The surface the binder covers is mostly helical, with a neighbouring loop, and it mixes greasy patches with charged and polar side chains. It belongs to lipoate–protein ligase, an enzyme that attaches lipoate to other proteins. The binder is a nanobody, a single antibody domain that reaches its target largely through three loops, CDR1, CDR2 and CDR3. All structures and binding outcomes here are computed, not measured.

Target: MYYGEFKAPKGVIKVSLALTGGVISEIHLSGDFFMYPEEALDDLEQLLVGAKAERAELSKLIEHFYEQRQIQAPMLTPDCFVEAIMRAVRR

Starting nanobody, the first parent sequence: QVQLVESGGGLVQPGGSLRLSCAASRSLASFFLVGWYRQAPGKERESVASHFLGGTTLYADSVKGRFTISRDNAKNTVYLQMNSLKPEDTAVYYCTTVERETLEDSWGQGTQVTVSS

Structure prediction before any mutation:
């Protein structure tokens, strides 16, 4: 399991993940931040399984997720999650 | 270039059902995601339902439990089953895709859904 953190202005994102052939095979997202809807984080975890651990693909996926779920998370942009994930894989 | 052709829209009474279809000119396996957006007059476009390559489906809260996205890989067709339709579902519905390799978006021409008594 790889681990990474990103401190956003209003909280911290914590990532634990496993890779198989450059693809996310398991991921857990946690941290101290506000996100509405509250259950959306579980959806994001499911969505990230099967994605390539690359900035372009992760950015596209998480941006679409924010649109789809109408995410409300003050000062917590899709890029915050992308950076936390990339820190986990760049050890 | 991907061609997307929507069909199945129309006029329906409140409480009714419609099934939208989106025929793609390429295998559905070539897409990172397929989905449906809608836009009502004077409102911003909103995502309604998405089906991702890994099998995950996501829905807007306003349609959850009433709408179901599905696919038929043999026909390269994406469906949106819309049940318990309400006047606020009145909109033009667009099929969308994102390519796996390029991450480029493609959009259909749209199909009108009108829910009125």
């Amino acid at each position: 399991m790889y681990y990474g953190e990103f401190k956003a202005p209003k909280g911290v994102i914590k990532v634990s993940l496993a890779l198989t052939g450059g693809v996310i095979s398991e991921i857990h997202l946690s941290g101290d931040f506000f996100m509405y809807p509250e259950e959306a984080l579980d959806d994001l975890e499911q969505l990230l399984v099967g994605a390539k651990a690359e900035r372009a693909e992760l950015s596209k996926l998480i941006e679409h997720f924010y649109e789809q779920r109408q995410i409300q998370a003050p000062m917590l942009t899709p890029d915050c999650f992308v950076e936390a994930i990339m820190r986990a894989v760049r050890r | 270039q991907v061609q997307l052709v929507e069909s199945g829209g129309g006029l329906v009474q409140p409480g009714g059902s419609l099934r939208l279809s989106c025929a793609a000119s390429r295998s559905l396996a070539s897409f990172f995601l397929v989905g449906w957006y809608r836009q009502a007059p004077g409102k911003e476009r909103e995502s309604v339902a998405s089906h991702f390559l890994g099998g995950t489906t996501l829905y807007a809260d306003s349609v959850k439990g009433r709408f179901t996205i599905s696919r038929d890989n043999a026909k390269n067709t994406v469906y949106l089953q819309m049940n318990s339709l309400k006047p606020e579902d009145t909109a033009v519905y667009y099929c969308t895709t994102v390519e796996r390799e390029t991450l480029e978006d493609s959009w259909g021409q749209g199909t009108q859904v009108t829910v009125s008594s």

Residues are numbered sequentially along each chain. In the starting model, the binder's CDR1 places F32 against the target's E57 and L61, and L33 against H64. CDR2 sets F52 on L47 and H64, while S50 hydrogen-bonds to H64 and Q68. In CDR3, L103 rests on A56 and D105 forms a salt bridge with K60. Each variant below is compared with the parent sequence, which is the best design so far.

Q: A variant carries two CDR2 changes, S50N and F52L. In the parent sequence, S50 hydrogen-bonds to the target's H64 and Q68, and F52 packs against L47 and H64. Choose one label for S50N with F52L: beneficial, detrimental, or neutral.

A: Detrimental, by prediction, so the parent sequence stays. The model finds no reliable placement for N50 or L52, so there are no new contacts to read. Losing the aromatic ring at position 52 may contribute, but the two changes are not separated.

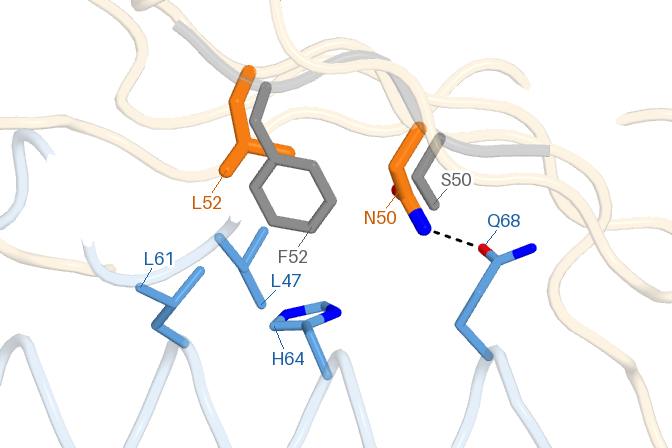
S50N and F52L in CDR2, with the old side chains in gray, the new ones in orange and the target's L47, L61, H64 and Q68 in blue. Dashes in these pictures mark polar contacts in a single prediction; the discussion ignores those that don't recur across predictions.

Q: The next variant changes CDR3 with L103R and D105V. L103 packs on the target's A56, and D105 forms a salt bridge with K60. Characterise the binding outcome of this pair.

A: Impaired binding is predicted, and neither change is kept. The variant's pose is too uncertain to give contacts for R103 or V105. A likely factor is charge: valine cannot pair with K60, and arginine adds another positive charge to the same loop.

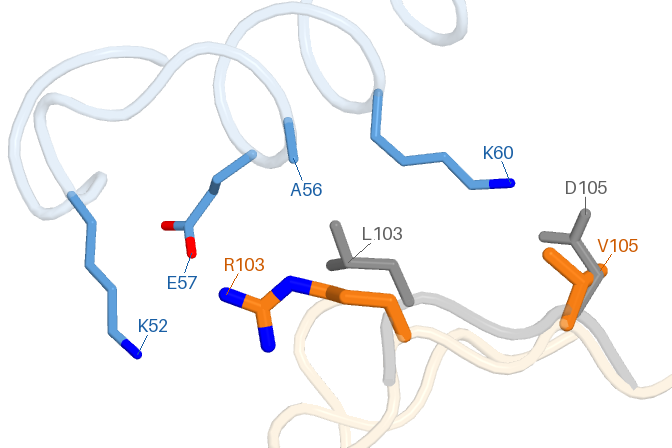
L103R and D105V, laid onto the earlier design's pose, near the target's K52, A56, E57 and K60.

Q: This variant combines L58V and Y59N, at the end of CDR2. L58 packs on the target's D43 and Q68 and also hydrogen-bonds to Q68 through its backbone; Y59 only grazes Q68 and R69. Does the pair compromise recognition of the target?

A: Yes, recognition is predicted to be compromised, and the parent sequence is unchanged. Neither new residue can be placed with confidence. The contacts give no clear reason, and the blame cannot be divided between V58 and N59.

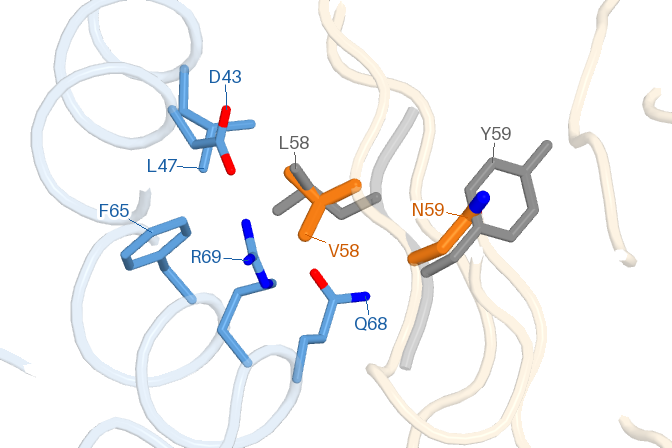
L58V and Y59N beside the target's D43, L47, F65, Q68 and R69.

Q: Now L33H in CDR1 joins L58S in CDR2. L33 packs on the target's H64, while L58 has the D43 and Q68 contacts just described. Choose one label for L33H with L58S: beneficial, detrimental, or neutral.

A: Detrimental, the model predicts, and both changes are dropped. No dependable pose emerges for H33 or S58. One plausible reason is that histidine is more polar than the leucine it replaces against H64, though S58 may share the blame.

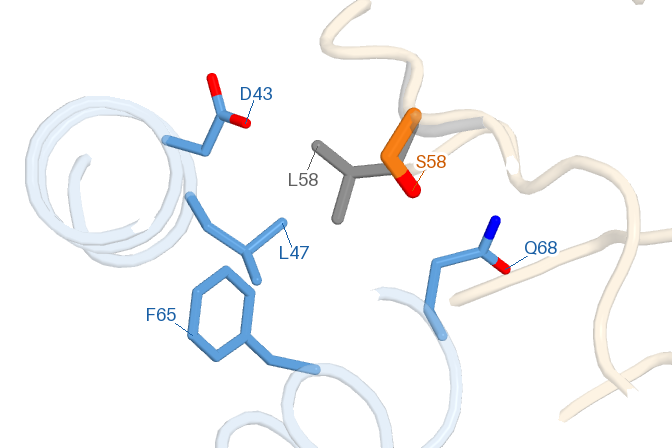
L58S, laid onto the earlier design's pose, with the target's D43, L47, F65 and Q68.

Q: Two neighbours in CDR1 change together: F32Y and L33Q. F32 packs on the target's E57 and L61, and L33 on H64. Characterise the binding outcome of F32Y with L33Q.

A: Impaired binding, according to the prediction, so the parent sequence still stands. The interface around Y32 and Q33 is left unresolved. Both changes add polarity where greasy side chains had packed, which probably costs something, but which one matters more is unknown.

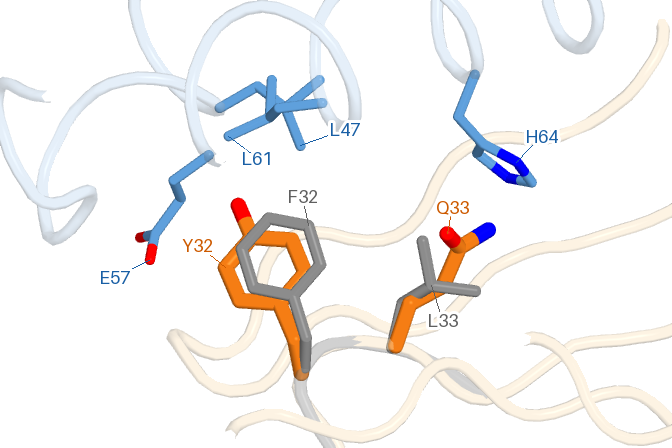
F32Y and L33Q, laid onto the earlier design's pose, near the target's L47, E57, L61 and H64.

Q: The next variant makes the CDR2 changes F52Y and L53I. F52 packs on the target's L47 and H64; L53 has no steady contact. Does this pair compromise recognition of the target?

A: No, recognition is predicted to improve, and both changes are carried forward. Y52 keeps the packing on L47 and H64 and adds a hydrogen bond to H64. I53 lightly touches G50, and the unchanged L58 now also packs on F65. Tyrosine probably helps by keeping the aromatic ring while adding a polar group, although I53 may contribute.

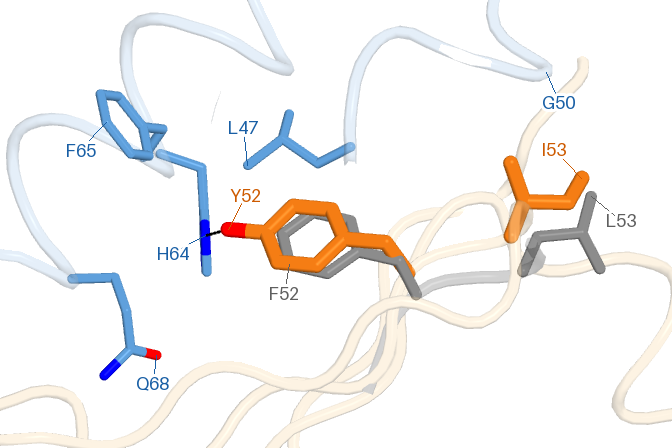
F52Y and L53I, with the target's L47, G50, H64, F65 and Q68.

Q: Four changes enter the new parent sequence: G54S and L58D in CDR2, R100K and D105F in CDR3. G54 brushes the target's V49. L58 packs on D43, F65, Q68 and R69. R100 forms a salt bridge with E57, hydrogen-bonds to the backbone of G50 and packs on K52 despite the like charge. D105 pairs with K60. Choose one label for the set: beneficial, detrimental, or neutral.

A: Strongly detrimental in the prediction, and none is kept. The model cannot settle how any of the four new residues meets the target. Charge offers a likely reason: D58 puts a negative group near D43, while F105 removes the one facing K60. The four effects remain tangled.

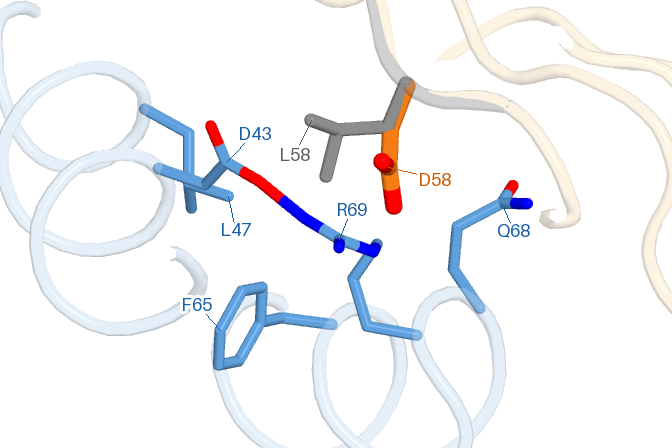
L58D, laid onto the earlier design's pose, near the target's D43, L47, F65, Q68 and R69.

Q: T56S in CDR2 is now combined with R100Q and D105S in CDR3. T56 packs on the target's L47; R100 holds E57, the G50 backbone and K52; D105 pairs with K60. Characterise the binding outcome of these three changes.

A: Greatly impaired binding is predicted, and the parent sequence is kept. S56, Q100 and S105 have no trustworthy modelled contacts. Glutamine and serine are uncharged, so the salt bridges to E57 and K60 cannot form, a probable source of the loss.

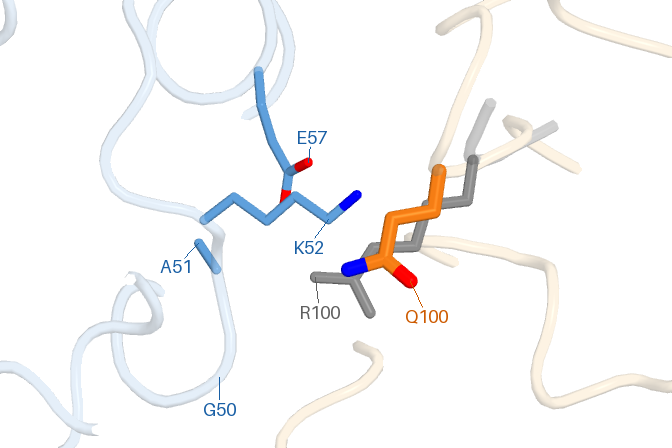
R100Q beside the target's G50, A51, K52 and E57.

Q: This variant spreads changes over all three loops: L33M, S50G, L103F and D105Y. L33 packs on the target's H64, S50 hydrogen-bonds to Q68, L103 packs on A56, and D105 pairs with K60. Does the set compromise recognition of the target?

A: Yes, recognition is predicted to be badly compromised, and all four changes are discarded. Their positions against the target remain undefined. Y105 carries no negative charge for K60, which may be part of the reason, but with four changes no single culprit can be named.

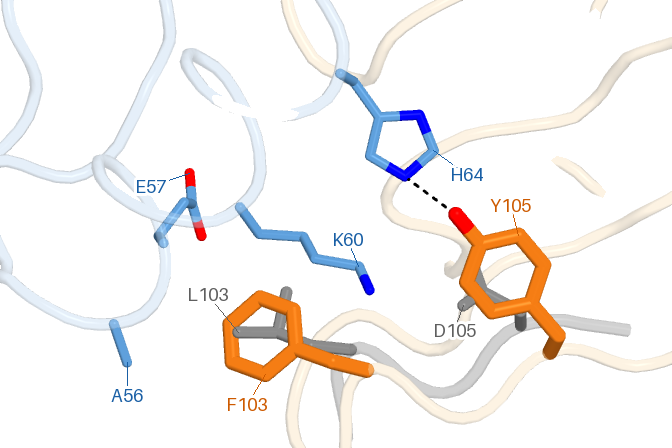
L103F and D105Y near the target's A56, E57, K60 and H64.

Q: Next come F32H in CDR1, L58Q in CDR2 and L103Y in CDR3. F32 packs on the target's E57 and L61; L58 on D43, F65, Q68 and R69; L103 on A56. Choose one label for the trio: beneficial, detrimental, or neutral.

A: Detrimental by a wide margin, as modelled, so the parent sequence does not move. H32, Q58 and Y103 all lack a settled position. H32 is more polar than phenylalanine and probably suits L61 less well, but the other two changes may matter as much.

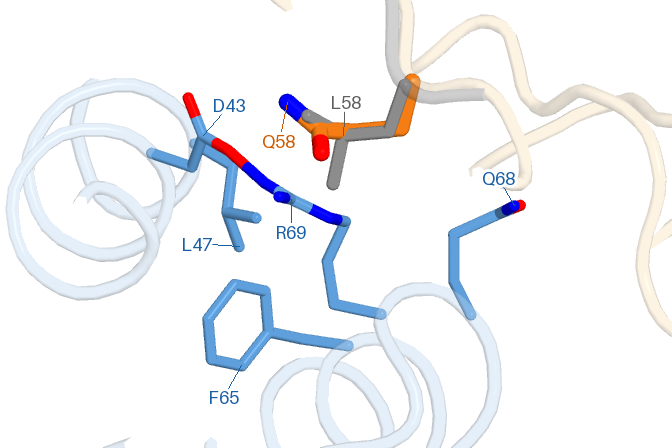
L58Q, laid onto the earlier design's pose, with the target's D43, L47, F65, Q68 and R69.

Q: L33A in CDR1 pairs with L103N in CDR3. The first leucine packs on the target's H64, the second on A56. Characterise the binding outcome of L33A with L103N.

A: Severely impaired binding is expected from the model, and neither change is carried forward. No clear interface is available for A33 or N103. Alanine is much smaller and asparagine more polar than leucine, so lost greasy packing is a reasonable inference for the pair.

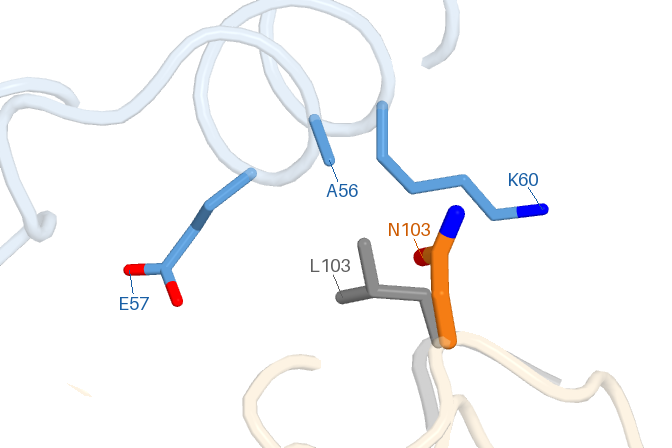
L103N, laid onto the earlier design's pose, beside the target's A56, E57 and K60.

Q: In CDR2, Y52D meets L58S. Y52 packs on the target's L47 and H64 and hydrogen-bonds to H64; L58 packs on D43, F65, Q68 and R69. Does this pair compromise recognition of the target?

A: Yes, the prediction is a large loss of recognition, and the parent sequence remains. The model gives no firm position for D52 or S58. Aspartate lacks the aromatic ring that packs on L47, a likely cost, though S58 is not cleared.

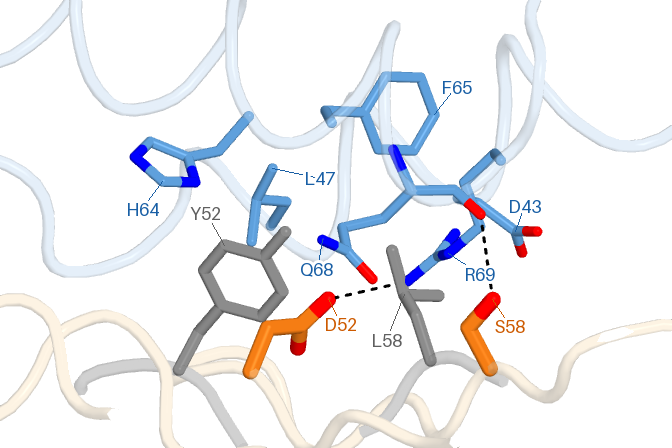
Y52D and L58S near the target's D43, L47, H64, F65, Q68 and R69.

Q: T56S and T57I are neighbouring CDR2 changes. T56 packs on the target's L47, while T57 makes no steady contact. Choose one label for T56S with T57I: beneficial, detrimental, or neutral.

A: Neutral, by prediction, and the parent sequence is retained. S56 still packs on L47 and its side chain gains a hydrogen bond to the backbone of Q46; I57 still touches nothing steadily. Elsewhere, L58 gains L47 but loses F65, L103 gains K60, and Y52 loses its packing on H64. These gains and losses may roughly cancel.

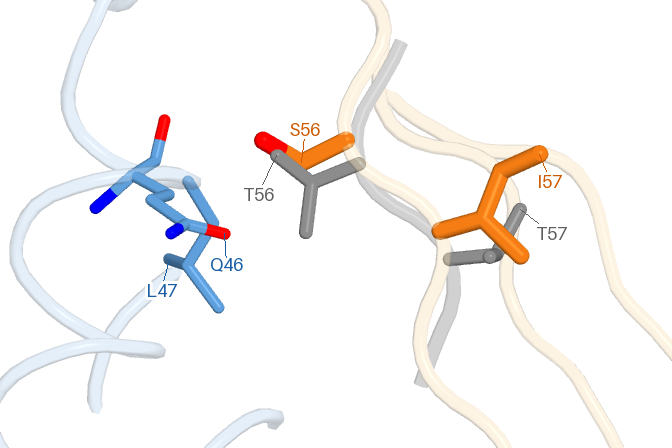
T56S and T57I beside the target's Q46 and L47.

Q: Four changes arrive together: F32W and L33N in CDR1, V98Y and R100Y in CDR3. F32 packs on the target's E57 and L61, L33 on H64, and V98 on K60. R100 holds E57, the G50 backbone and K52. Characterise the binding outcome of this set.

A: Much impaired binding is predicted, and none of the four is kept. Where the new side chains would sit is unclear. Y100 has no positive charge to pair with E57, which probably hurts, but the larger W32, the polar N33 and Y98 are all confounded with it.

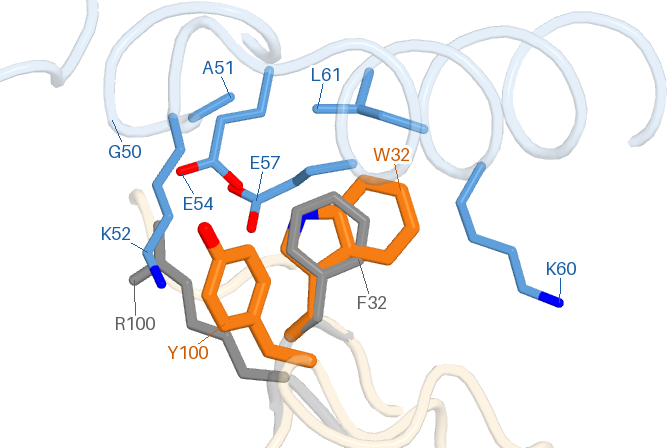
F32W and R100Y, laid onto the earlier design's pose, near the target's G50, A51, K52, E54, E57, K60 and L61.

Q: This variant holds S30D and F32L in CDR1 and T56A in CDR2. S30 has no steady contact; F32 packs on the target's E57 and L61; T56 packs on L47. Does the trio compromise recognition of the target?

A: No, recognition is predicted to improve greatly, and all three changes join the parent sequence. L32 packs on E57, K60 and L61, and A56 on Q46 and L47. D30 still has no steady contact. R100 gains packing on E57, while Y52 loses its packing on H64. Small greasy side chains seem to suit positions 32 and 56, but these contacts do not fully explain so large a gain.

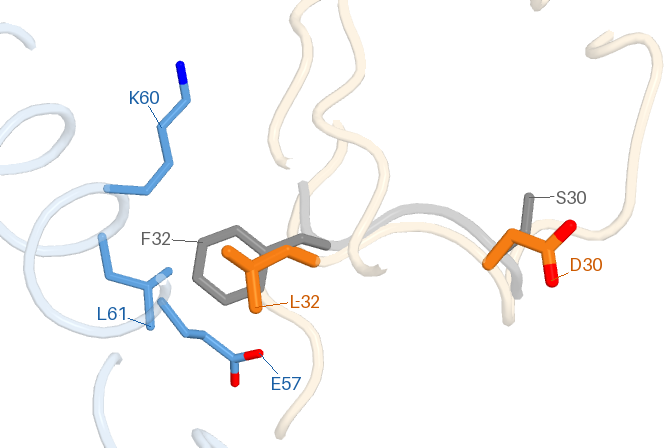
S30D and F32L, with the target's E57, K60 and L61.

Q: The updated parent sequence now takes V34S in CDR1, T57E and L58T in CDR2, and E99D in CDR3. Only L58 has steady contacts: it packs on the target's D43 and Q68 and hydrogen-bonds to Q68 through its backbone. Choose one label for the set: beneficial, detrimental, or neutral.

A: Beneficial, the model predicts, and all four changes are carried forward. T58 packs on F65, keeps the backbone hydrogen bond to Q68 and adds one from its side chain. Y37 and Y52 gain packing on H64, and S50 a hydrogen bond to it. The polar group of T58 probably helps at Q68. S34, E57 and D99 on the binder touch nothing steadily, so their share is unknown.

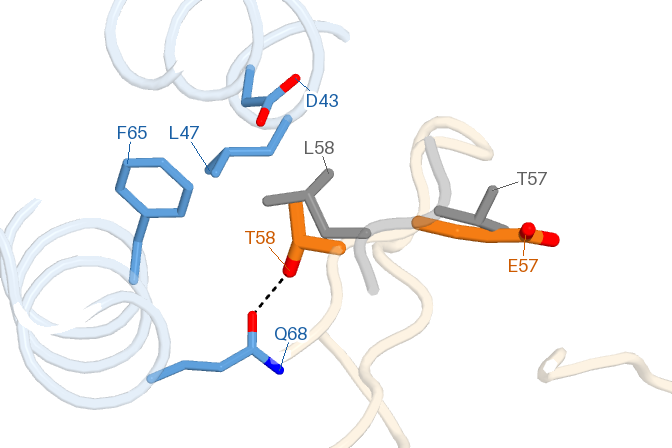
T57E and L58T near the target's D43, L47, F65 and Q68.

Q: G54I in CDR2 is combined with E101D and L103V in CDR3. G54 brushes the target's V49 and G50, E101 has no steady contact, and L103 packs on A56 and E57. Characterise the binding outcome of these changes.

A: Heavily impaired binding is predicted, so the parent sequence holds. I54 packs on V49 and G50, D101 grazes K52, and V103 keeps A56 but loses E57. Y37 gains packing and a hydrogen bond at E67, whereas A56 of the binder loses Q46 and T58 loses F65. The shorter V103 may fill its site less well, yet the contacts do not account for the size of the drop.

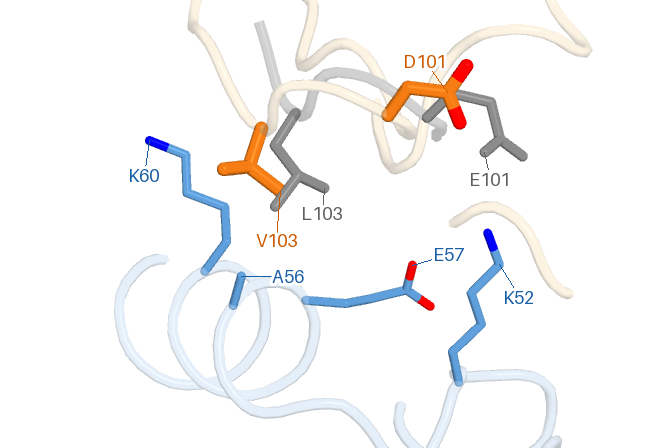
E101D and L103V beside the target's K52, A56, E57 and K60.

Q: Consider L33E, S50R, E101Q and L103I together. L33 packs on the target's H64; S50 hydrogen-bonds to H64 and Q68; E101 has no steady contact; L103 packs on A56 and E57. Does the set compromise recognition of the target?

A: Yes, recognition is predicted to be strongly compromised, and nothing is carried forward. E33 packs on L61 and H64 and hydrogen-bonds to H64. R50 only packs on Q68, Q101 stays without contact, and I103 trades E57 for K60. Y37 moves from H64 to E67, Y59 gains a backbone hydrogen bond to Q68, S47 loses its own to Q68, and Y52 loses H64. The bulky, charged R50 gives up both of serine's hydrogen bonds, a possible but partial reason.

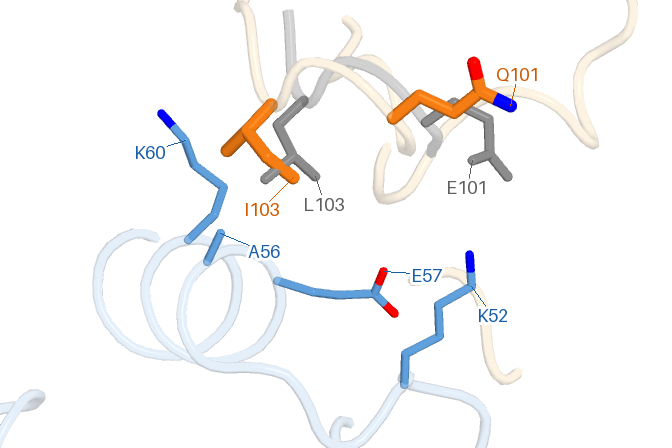
E101Q and L103I near the target's K52, A56, E57 and K60.

Q: The last variant changes CDR2 with A56G and T58F. A56 packs on the target's Q46 and L47; T58 packs on F65 and hydrogen-bonds to Q68 through both backbone and side chain. Choose one label for A56G with T58F: beneficial, detrimental, or neutral.

A: Detrimental, and by a large predicted margin, so the parent sequence is final. G56 barely reaches Q46. F58 packs on D43, Q46 and L47 but loses F65 and both hydrogen bonds to Q68. Y37 swaps H64 for a hydrogen bond to E67, Y52 gains one to H64, S50 loses its own there, and D61 moves away from the like-charged E39. Phenylalanine has no polar side-chain group for Q68, a likely cost, though G56 also gives up packing.

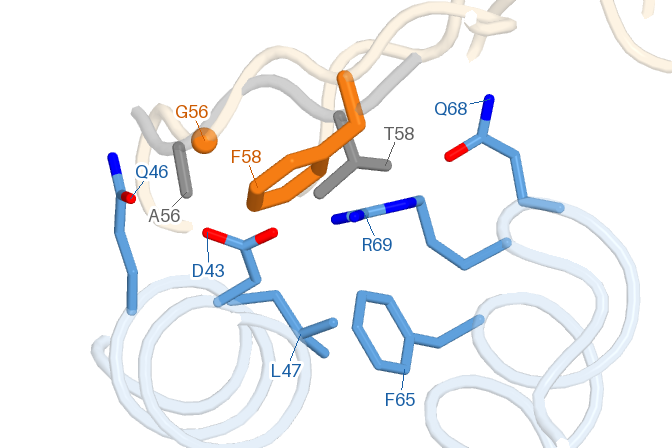
A56G and T58F, with the target's D43, Q46, L47, F65, Q68 and R69.

The best design overall is the parent sequence that came out of the V34S, T57E, L58T and E99D variant. It is predicted to bind far better than the starting nanobody.

Final nanobody: QVQLVESGGGLVQPGGSLRLSCAASRSLADFLLSGWYRQAPGKERESVASHYIGGAETYADSVKGRFTISRDNAKNTVYLQMNSLKPEDTAVYYCTTVDRETLEDSWGQGTQVTVSS

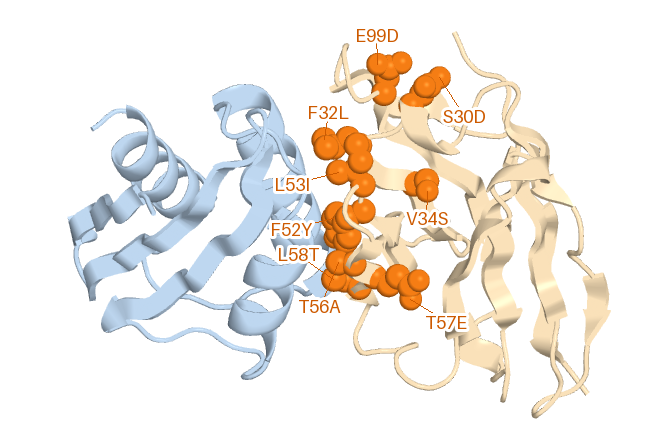
The whole final complex, with the target in pale blue, the binder in pale orange and the side chains that differ from the start as orange spheres.

What does this target want from a binder? The predictions favor greasy side chains in CDR1: leucine at 32, over E57, K60 and L61, and leucine at 33, against H64. Every replacement tried at 33 sits in a losing variant, but always beside other changes. In CDR2, they favor tyrosine at 52, which combines an aromatic ring for L47 with polarity near H64, and serine at 50, which can hydrogen-bond to H64 and Q68. A small residue suits 56, where alanine belongs to the best design and serine is tolerated, while glycine appears only in a losing pair. Threonine at 58 meets both F65 and Q68; the other replacements there all fall in losing variants.

In CDR3, charge matters most: the models favor arginine at 100 for E57 and the G50 backbone, and aspartate at 105 for K60. Leucine at 103 supplies packing on A56 and E57, and none of its replacements appears in a winning variant. The things to avoid are uncharged residues at 100 and 105, a negative charge at 58 near D43, and loss of the ring at 52. Because most changes came in groups, these are leanings rather than proven rules for single positions.